A binder to this bacterial DinB family protein faces a mixed surface. Small and hydrophobic helix residues lie beside a proline-rich loop with a phenylalanine, and acidic and basic side chains sit close together nearby. The binder must cover the nonpolar patches while leaving charges and backbone groups with suitable partners.

Target sequence: MNTDFLRNQLRMSGWFLDQALAGITHEASLHPTPTGQTINWLVGHLADARGGALALLSGERSWPDAELALYKRGADSLDPARALPLSELTRRFASVQEPLLQHLKSLTDERAAQKAPFSPSGNPEETVGSLMGVLAFHEVYHVGQVGLLRRWAGLARVV

The starting binder is a 125-residue nanobody: QVQLQESGGGLVQAGGSLRLSCAASGRTFGLIIMGWFRQAPGKEREFVATISRKNGGTYYTDSVKGRFTISRDNAKNTVYLQMNSLKPDDTAVYYCAAAKSWGWSPDSSVRYDYWGQGTQVTVSS

Computed backbone of the complex, before any changes:
């Protein structure tokens, strides 16, 4: 499977997330928001999704799954006192990028065509390959939310 | 609220087979994934198999691949675990689990909102 566009998209969402977090402290990342989402939750949620996608492709986890358990649930369930440091969440998100891109580069047509173990949109035709497209969408969607919440906190726009 | 009821556990000789069932009842609309976990005495609960209710995609832990088959009957809100070539190491309480949210790690117990009470599977040598 040719994954050039998909891999470029994941690099871009990684770069934009890094820019959107510039100047945001751990404390600021936990400020309540009108939607119930916090920057901290969004970054952890993004890290959890990347970790899960890599584990699906590689067969190995980058960290014990329970370490991001708080970020697998809804945003409104995150207790600020139990939240992980923002720096730790960004480190995990970033650490998955190159291994994920390498597995996508070597993704075979046969593997990509396999049924996905789930579909976020309820797509009965979801495959391993199309699920990686959902990851790319998921990152753009949530990085956009981080950028918006950054503006709400009074910081400059990313671009 | 969703309730999960497991059945089909029991005692079986090594090399034998069992079929577990898990019926979901209550407010089952929106369930998107169901699966099986197991817990042996003195061990942590571990993932066995999961199936998407939407597209039928399946995922198995390595130690059961080729021996266990998960399947579904969406009309009955039921999933099944056909367990063949059973080994003493398969002895555990088997738990059904279900979720209305999706996740990137279907093998993670923290993803599942609803749990059954478990059914004992004992494999004798």

All structures and binding effects described here are computed predictions, not measurements. Numbering is sequential along each chain, not an antibody scheme. At the start, the binder's CDR2 loop meets the target's proline-rich loop, while Trp104 in CDR3 lies against the target's Ala49, Gly52, Ala53, Phe118, Leu131 and Leu135. Each mutant is compared with its parent, the best design so far.

## Mutant 1

Problem: What does W102Y, in CDR3, do?

Solution: The modelled interface improves, and this mutant becomes the parent. Trp102 lay against target Phe118 and Pro120; the smaller tyrosine keeps only Phe118, while binder Asn55 gains a hydrogen bond to the target's Ala116 backbone. The smaller ring may let the loops settle better, but the contacts do not establish this.

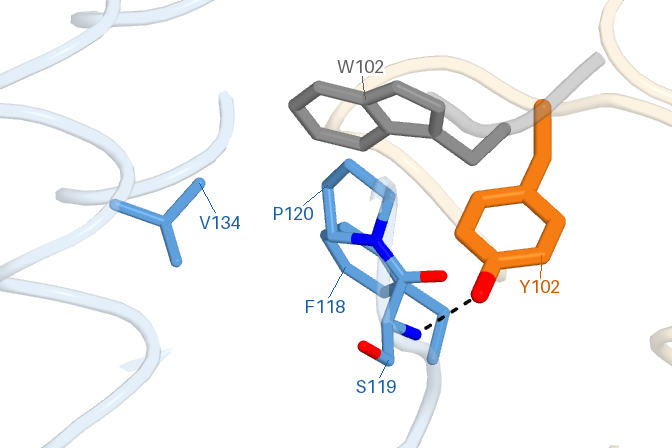
W102Y beside target Phe118, Ser119 and Pro120, with the old side chain gray, the new one orange and target residues blue. Dashes in these pictures mark polar contacts in a single prediction; the description keeps to bonds found in a majority of the models.

## Mutant 2

Problem: How does the binder fare with N55G in CDR2 and V110P in CDR3?

Solution: Computed binding goes down sharply, and no reliable pose emerges. Asn55 was hydrogen-bonded to target Lys115, Ala116 and Glu126, and Val110 touched target Ala69. Glycine removes a side chain and proline constrains the backbone, so either could be responsible.

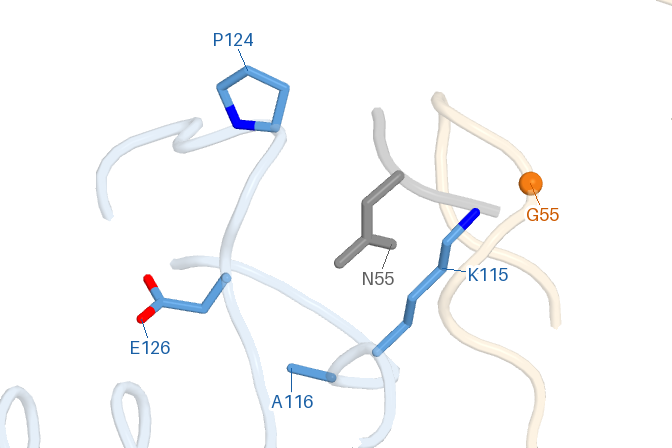
N55G, laid onto the parent's pose, near target Lys115, Ala116, Pro124 and Glu126.

## Mutant 3

Problem: What follows from G57N in CDR2 with Y102F in CDR3?

Solution: The mutant is far less likely to bind, by the model, which cannot place it confidently. Gly57 only grazed target residues 115 to 117, and Tyr102 rested on target Phe118. The added bulk and the missing hydroxyl cannot be judged separately.

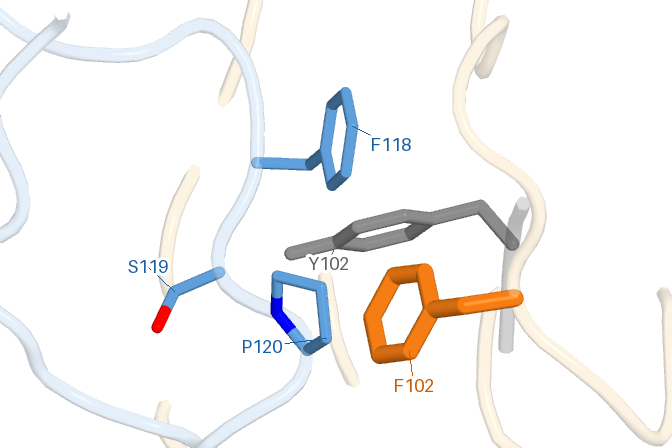
Y102F beside target Phe118, Ser119 and Pro120.

## Mutant 4

Problem: What is the effect of S52D in CDR2 and D107W in CDR3?

Solution: Computed binding goes up greatly, and both mutations are carried forward. Position 107 trades a salt bridge with target Arg61 for packing against Gly52, Ala55, Leu56 and Arg61, plus a hydrogen bond to Asp65. An indole suits such a patch, offering a broad nonpolar face and an NH donor. Where binder Ser52 made little contact, Asp52 meets target Phe118 and hydrogen-bonds to the Ser119 backbone, which binder Tyr102 now bonds to as well. Either mutation may drive the gain.

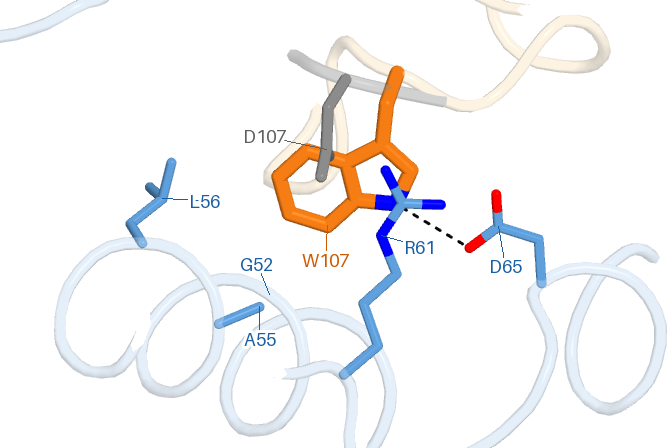
D107W among target Gly52, Ala55, Leu56, Arg61 and Asp65.

## Mutant 5

Problem: What happens with S105L and V110T, both in CDR3?

Solution: The modelled interface deteriorates badly. Ser105's hydrogen bond to target Lys72 gives way to leucine packing on Gly52 and Asp65. Thr110 shifts its packing from target Lys72 to Ala66, and its backbone bond from Arg73 to Lys72. A nonpolar side chain against an aspartate may be costly enough to outweigh the salt bridges gained elsewhere.

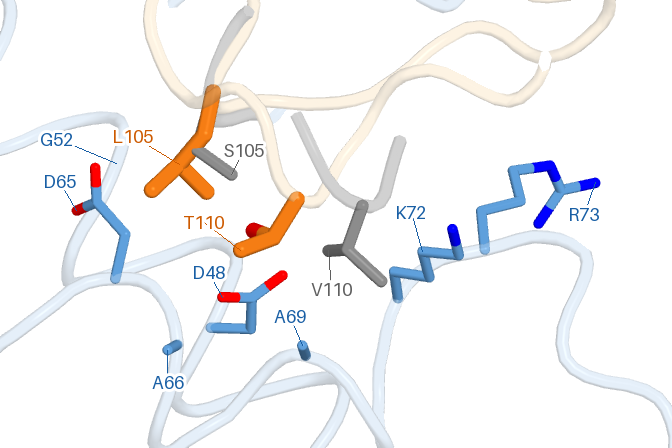
V110T and S105L near target Gly52, Asp65, Ala66, Lys72 and Arg73.

## Mutant 6

Problem: What does W104L, in CDR3, do on its own?

Solution: Computed binding goes down steeply, with no dependable pose. Trp104 spanned target Ala49, Ala53, Phe118, Leu131, Val134 and Leu135. Leucine is hydrophobic too, but probably too small to fill this pocket between helices and loop.

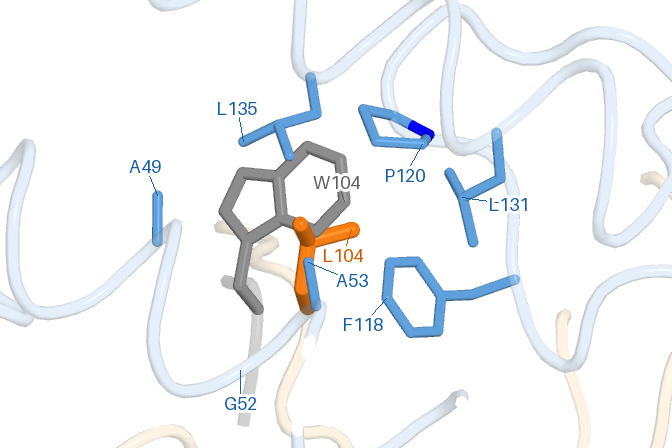
W104L among target Ala49, Ala53, Phe118, Leu131 and Leu135.

## Mutant 7

Problem: How do G57H in CDR2 and Y102L in CDR3 compare with the parent?

Solution: By the model, the mutant is much less likely to bind. Unlike glycine, His57 packs on target Lys115, Pro117 and Phe118, but Leu102 keeps none of the tyrosine's contacts steadily. The pose shifts, and binder Asp52 loses target Phe118 and Ser119. The new contacts apparently fail to repay the old.

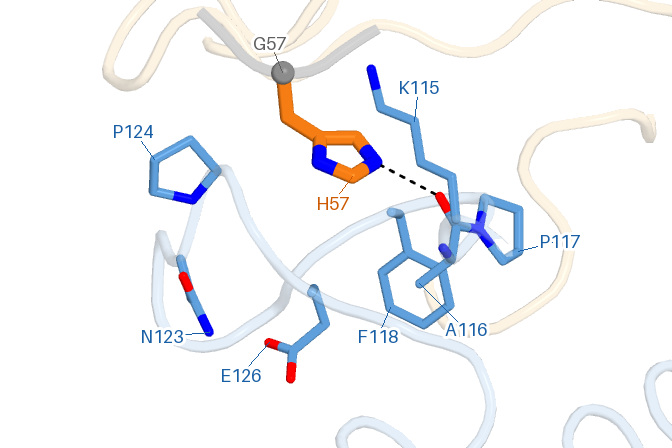
G57H near target Lys115, Ala116, Pro117 and Phe118, with the old binder laid onto the new pose.

## Mutant 8

Problem: What comes of G57P and Y59N in CDR2, with Y102R and S108A in CDR3?

Solution: The modelled interface deteriorates greatly. Pro57 gains packing on target Pro117 and Phe118, but Asn59 gives up the tyrosine's packing on Leu56 and Pro117. Arg102 reaches target Pro120 and Gly122 without the Ser119 bond, while Ala108 still touches Lys72. Losing both aromatic rings is a plausible cause.

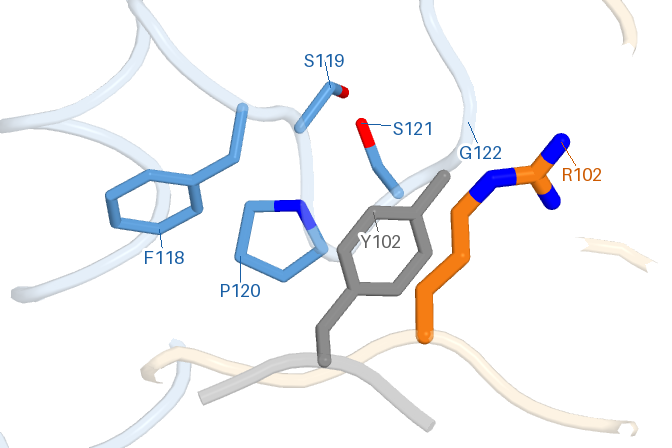
Y102R beside target Phe118, Ser119, Pro120 and Gly122.

## Mutant 9

Problem: What if N55Q in CDR2 joins Y102F, S108K and Y112H in CDR3?

Solution: Computed binding goes far down, leaving the pose uncertain. Gln55 lengthens a side chain that lay against the target loop, Phe102 lacks the hydroxyl, and Lys108 brings positive charge toward target Lys72. Tyr112 hardly touched the target. No single cause stands out.

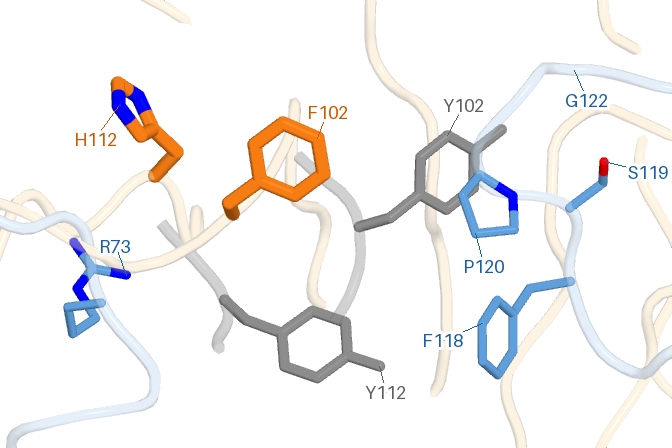
Y102F and Y112H, laid onto the parent's pose, near target Arg73, Phe118 and Ser119.

## Mutant 10

Problem: How does D52N in CDR2 fare with Y102W, S105G and V110A in CDR3?

Solution: The model finds this mutant far less likely to bind and settles on no pose. Both binder residues that bonded to the target's Ser119 backbone change, and positions 105 and 110 lose groups that met target Lys72. The damage could come from either side.

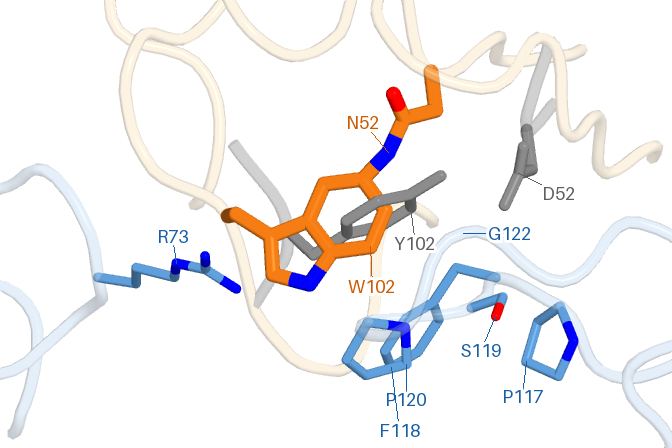
Y102W and D52N near target Pro117, Phe118, Ser119 and Pro120.

## Mutant 11

Problem: What results from K54R and T58P in CDR2, with G103R and S105N in CDR3?

Solution: A large drop in computed binding follows, without a trustworthy pose. Of the original residues, only Ser105 made a firm contact, with target Lys72. Adding a proline or replacing a glycine might distort the loops, but the contacts cannot say.

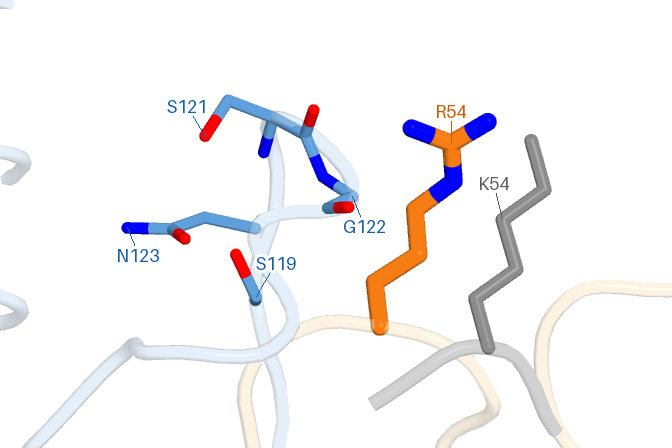
K54R, laid onto the parent's pose, near target Ser119, Gly122 and Asn123.

## Mutant 12

Problem: What does S105R, in CDR3, do alone?

Solution: The modelled interface deteriorates. Arginine exchanges the serine's bond to target Lys72 for salt bridges with Asp48 and Asp65. These look favorable, but binder Ser108 and Val110 lose their packing on target Lys72, and Val110 its backbone bond to Arg73. In this parent, that rearrangement may cost more than it earns.

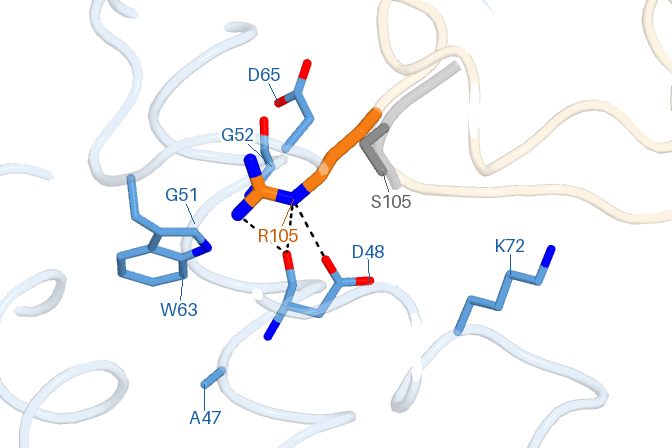
S105R near target Asp48, Gly52, Asp65 and Lys72.

## Mutant 13

Problem: What is the effect of the CDR3 charge reversal R111E?

Solution: Computed binding goes down. Arg111 hydrogen-bonded to the target's Lys72 backbone. Glutamate packs on that lysine but sits near target Asp48, where like charges probably repel.

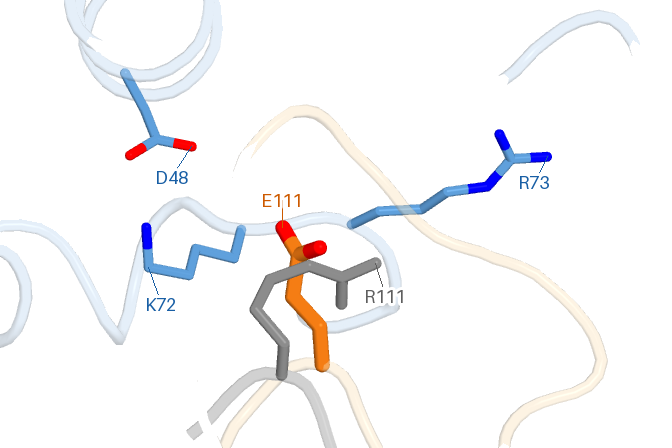
R111E near target Asp48, Lys72 and Arg73.

## Mutant 14

Problem: What do G56S and Y59W in CDR2 do alongside Y102F and S108T in CDR3?

Solution: The mutant is much less likely to bind, by the model, and has no convincing pose. Positions 56, 59 and 108 grow bulkier beside target Lys115, Pro117 and Lys72, respectively. Phe102 again accompanies a lost pose, which suggests a role for the hydroxyl, though Y102F is never tested alone.

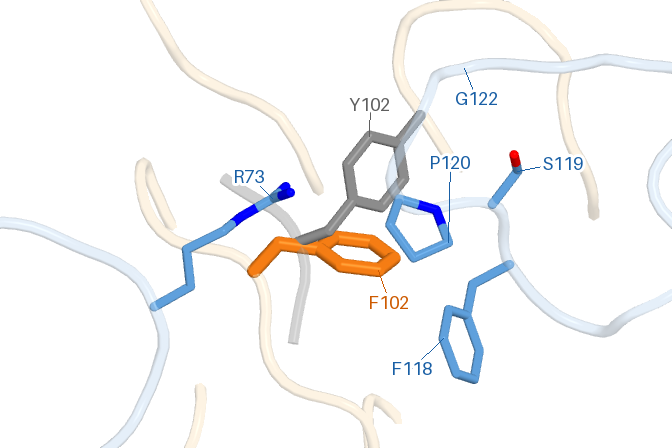
Y102F beside target Phe118, Ser119 and Pro120.

## Mutant 15

Problem: What happens when G57A in CDR2 accompanies Y102W, W107D and R111E in CDR3?

Solution: The modelled interface deteriorates severely. The pose shifts, bringing Ala57 against target Pro124. Asp107 regains its salt bridge with target Arg61 but surrenders the helix packing, and Trp102 lacks the Ser119 bond. Glu111 pairs with target Lys72 yet lies near Asp48 and Asp65. Lost packing and repulsion may both contribute.

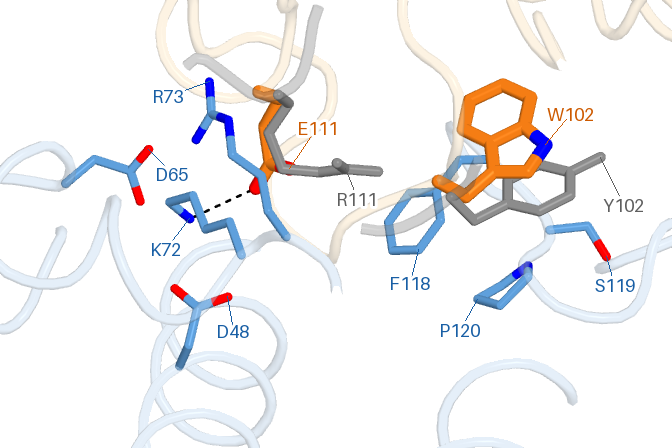
Y102W and R111E near target Asp48, Asp65, Lys72, Phe118 and Pro120.

## Mutant 16

Problem: How does D52I in CDR2 fare with Y102E, S108V and R111L in CDR3?

Solution: Computed binding goes down heavily, and the model offers no firm pose. Ile52 and Leu111 have no side-chain groups for bonding to the target backbone at Ser119 and Lys72, Glu102 has no ring for Phe118, and Val108 is bulkier beside Lys72. Their separate effects are unknown.

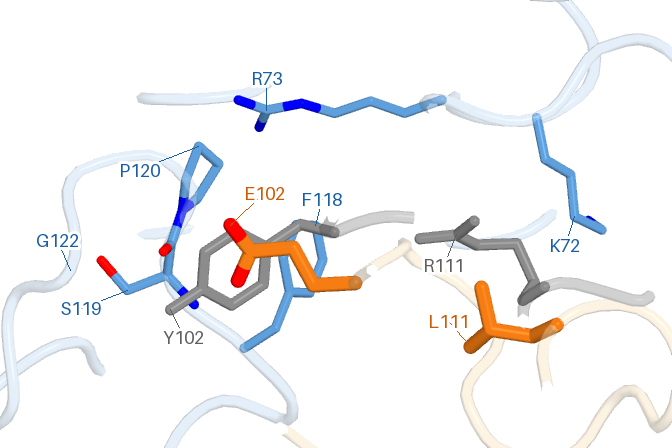
Y102E and R111L near target Lys72, Arg73, Phe118 and Ser119.

## Mutant 17

Problem: What follows from N55T in CDR2 with S105R, S108A and R111E in CDR3?

Solution: The mutant is more likely to bind, by the model, and becomes the parent. Thr55 keeps its backbone bond to target Lys115 and trades packing on Phe118 and Ser119 for Gly122 and Asn123. Arg105 bridges target Asp48 and Asp65, Ala108 moves from Lys72 to Asp65, and binder Asp113 pairs with target Lys72. Glu111 still lies near target Asp48.

S105R and R111E each lowered computed binding alone, so context matters. Arg105 may offset the glutamate's repulsion, but the gain cannot be assigned to any one mutation.

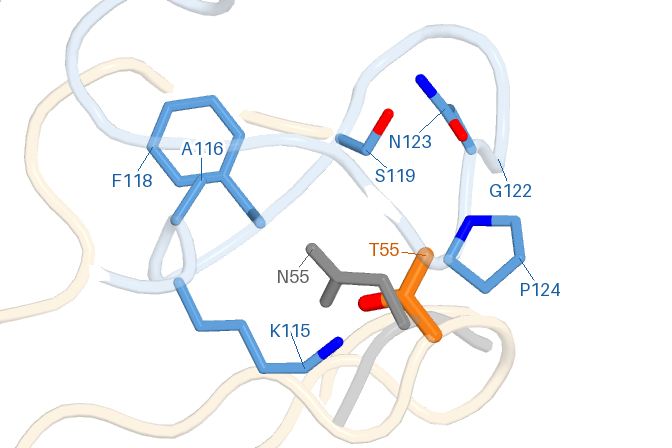
N55T near target Lys115, Gly122, Asn123 and Pro124.

## Mutant 18

Problem: What does V110R, in CDR3, do?

Solution: Computed binding is essentially unchanged, and the parent stays. Valine packed on target Ala66 and Ala69. Arginine keeps Ala69 and adds a salt bridge to Asp48 and bonds to the Asp65 and Leu68 backbones. With binder Arg105 already pairing with Asp48, another positive charge may add little.

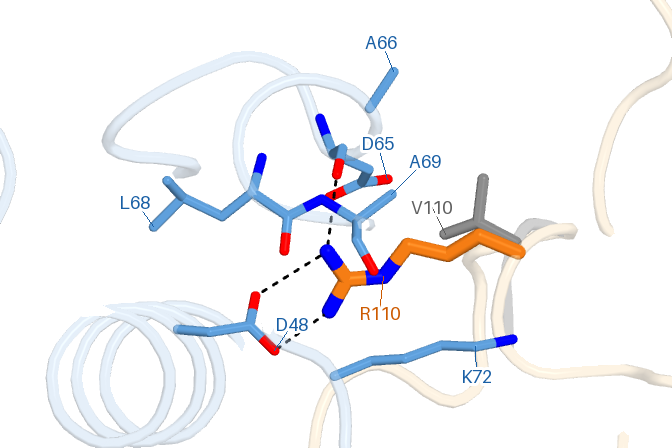
V110R near target Asp48, Asp65, Leu68, Ala69 and Lys72.

## What this target asks of a binder

The best design overall is mutant 17, carrying S52D, N55T, W102Y, S105R, D107W, S108A and R111E. It is far more likely to bind than the start, by the model, and its interface is confidently predicted.

Final sequence: QVQLQESGGGLVQAGGSLRLSCAASGRTFGLIIMGWFRQAPGKEREFVATIDRKTGGTYYTDSVKGRFTISRDNAKNTVYLQMNSLKPDDTAVYYCAAAKSYGWRPWASVEYDYWGQGTQVTVSS

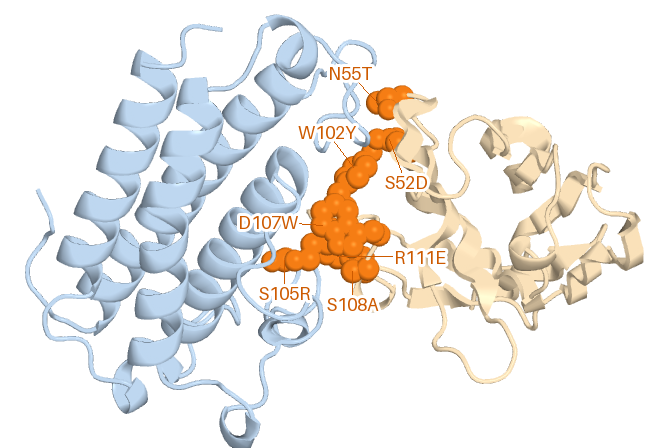
The final complex, with the target pale blue, the binder pale orange and side chains that differ from the start as orange spheres.

The predictions favor large aromatic side chains on the nonpolar patches: Trp104 in the pocket by target Phe118, Leu131 and Leu135, and Trp107 over Ala55 and Leu56. Along the target's proline-rich loop, they favor residues that both pack and hydrogen-bond, namely binder Tyr102, Asp52 and Thr55, with Tyr59 covering target Pro117. The evidence is most direct for Trp104 and Tyr102, where single mutations isolate the effect.

Near target Asp48, Asp65 and Lys72, the predictions favor binder Arg105, Ala108 and Glu111 as a set, in the design that also has Thr55, with Asp113 pairing to the lysine. They argue against shrinking Trp104, introducing Arg105 or Glu111 alone, and assuming that another salt bridge must help. Replacing Tyr102 or Gly57 also looks risky, although those changes always came with other mutations.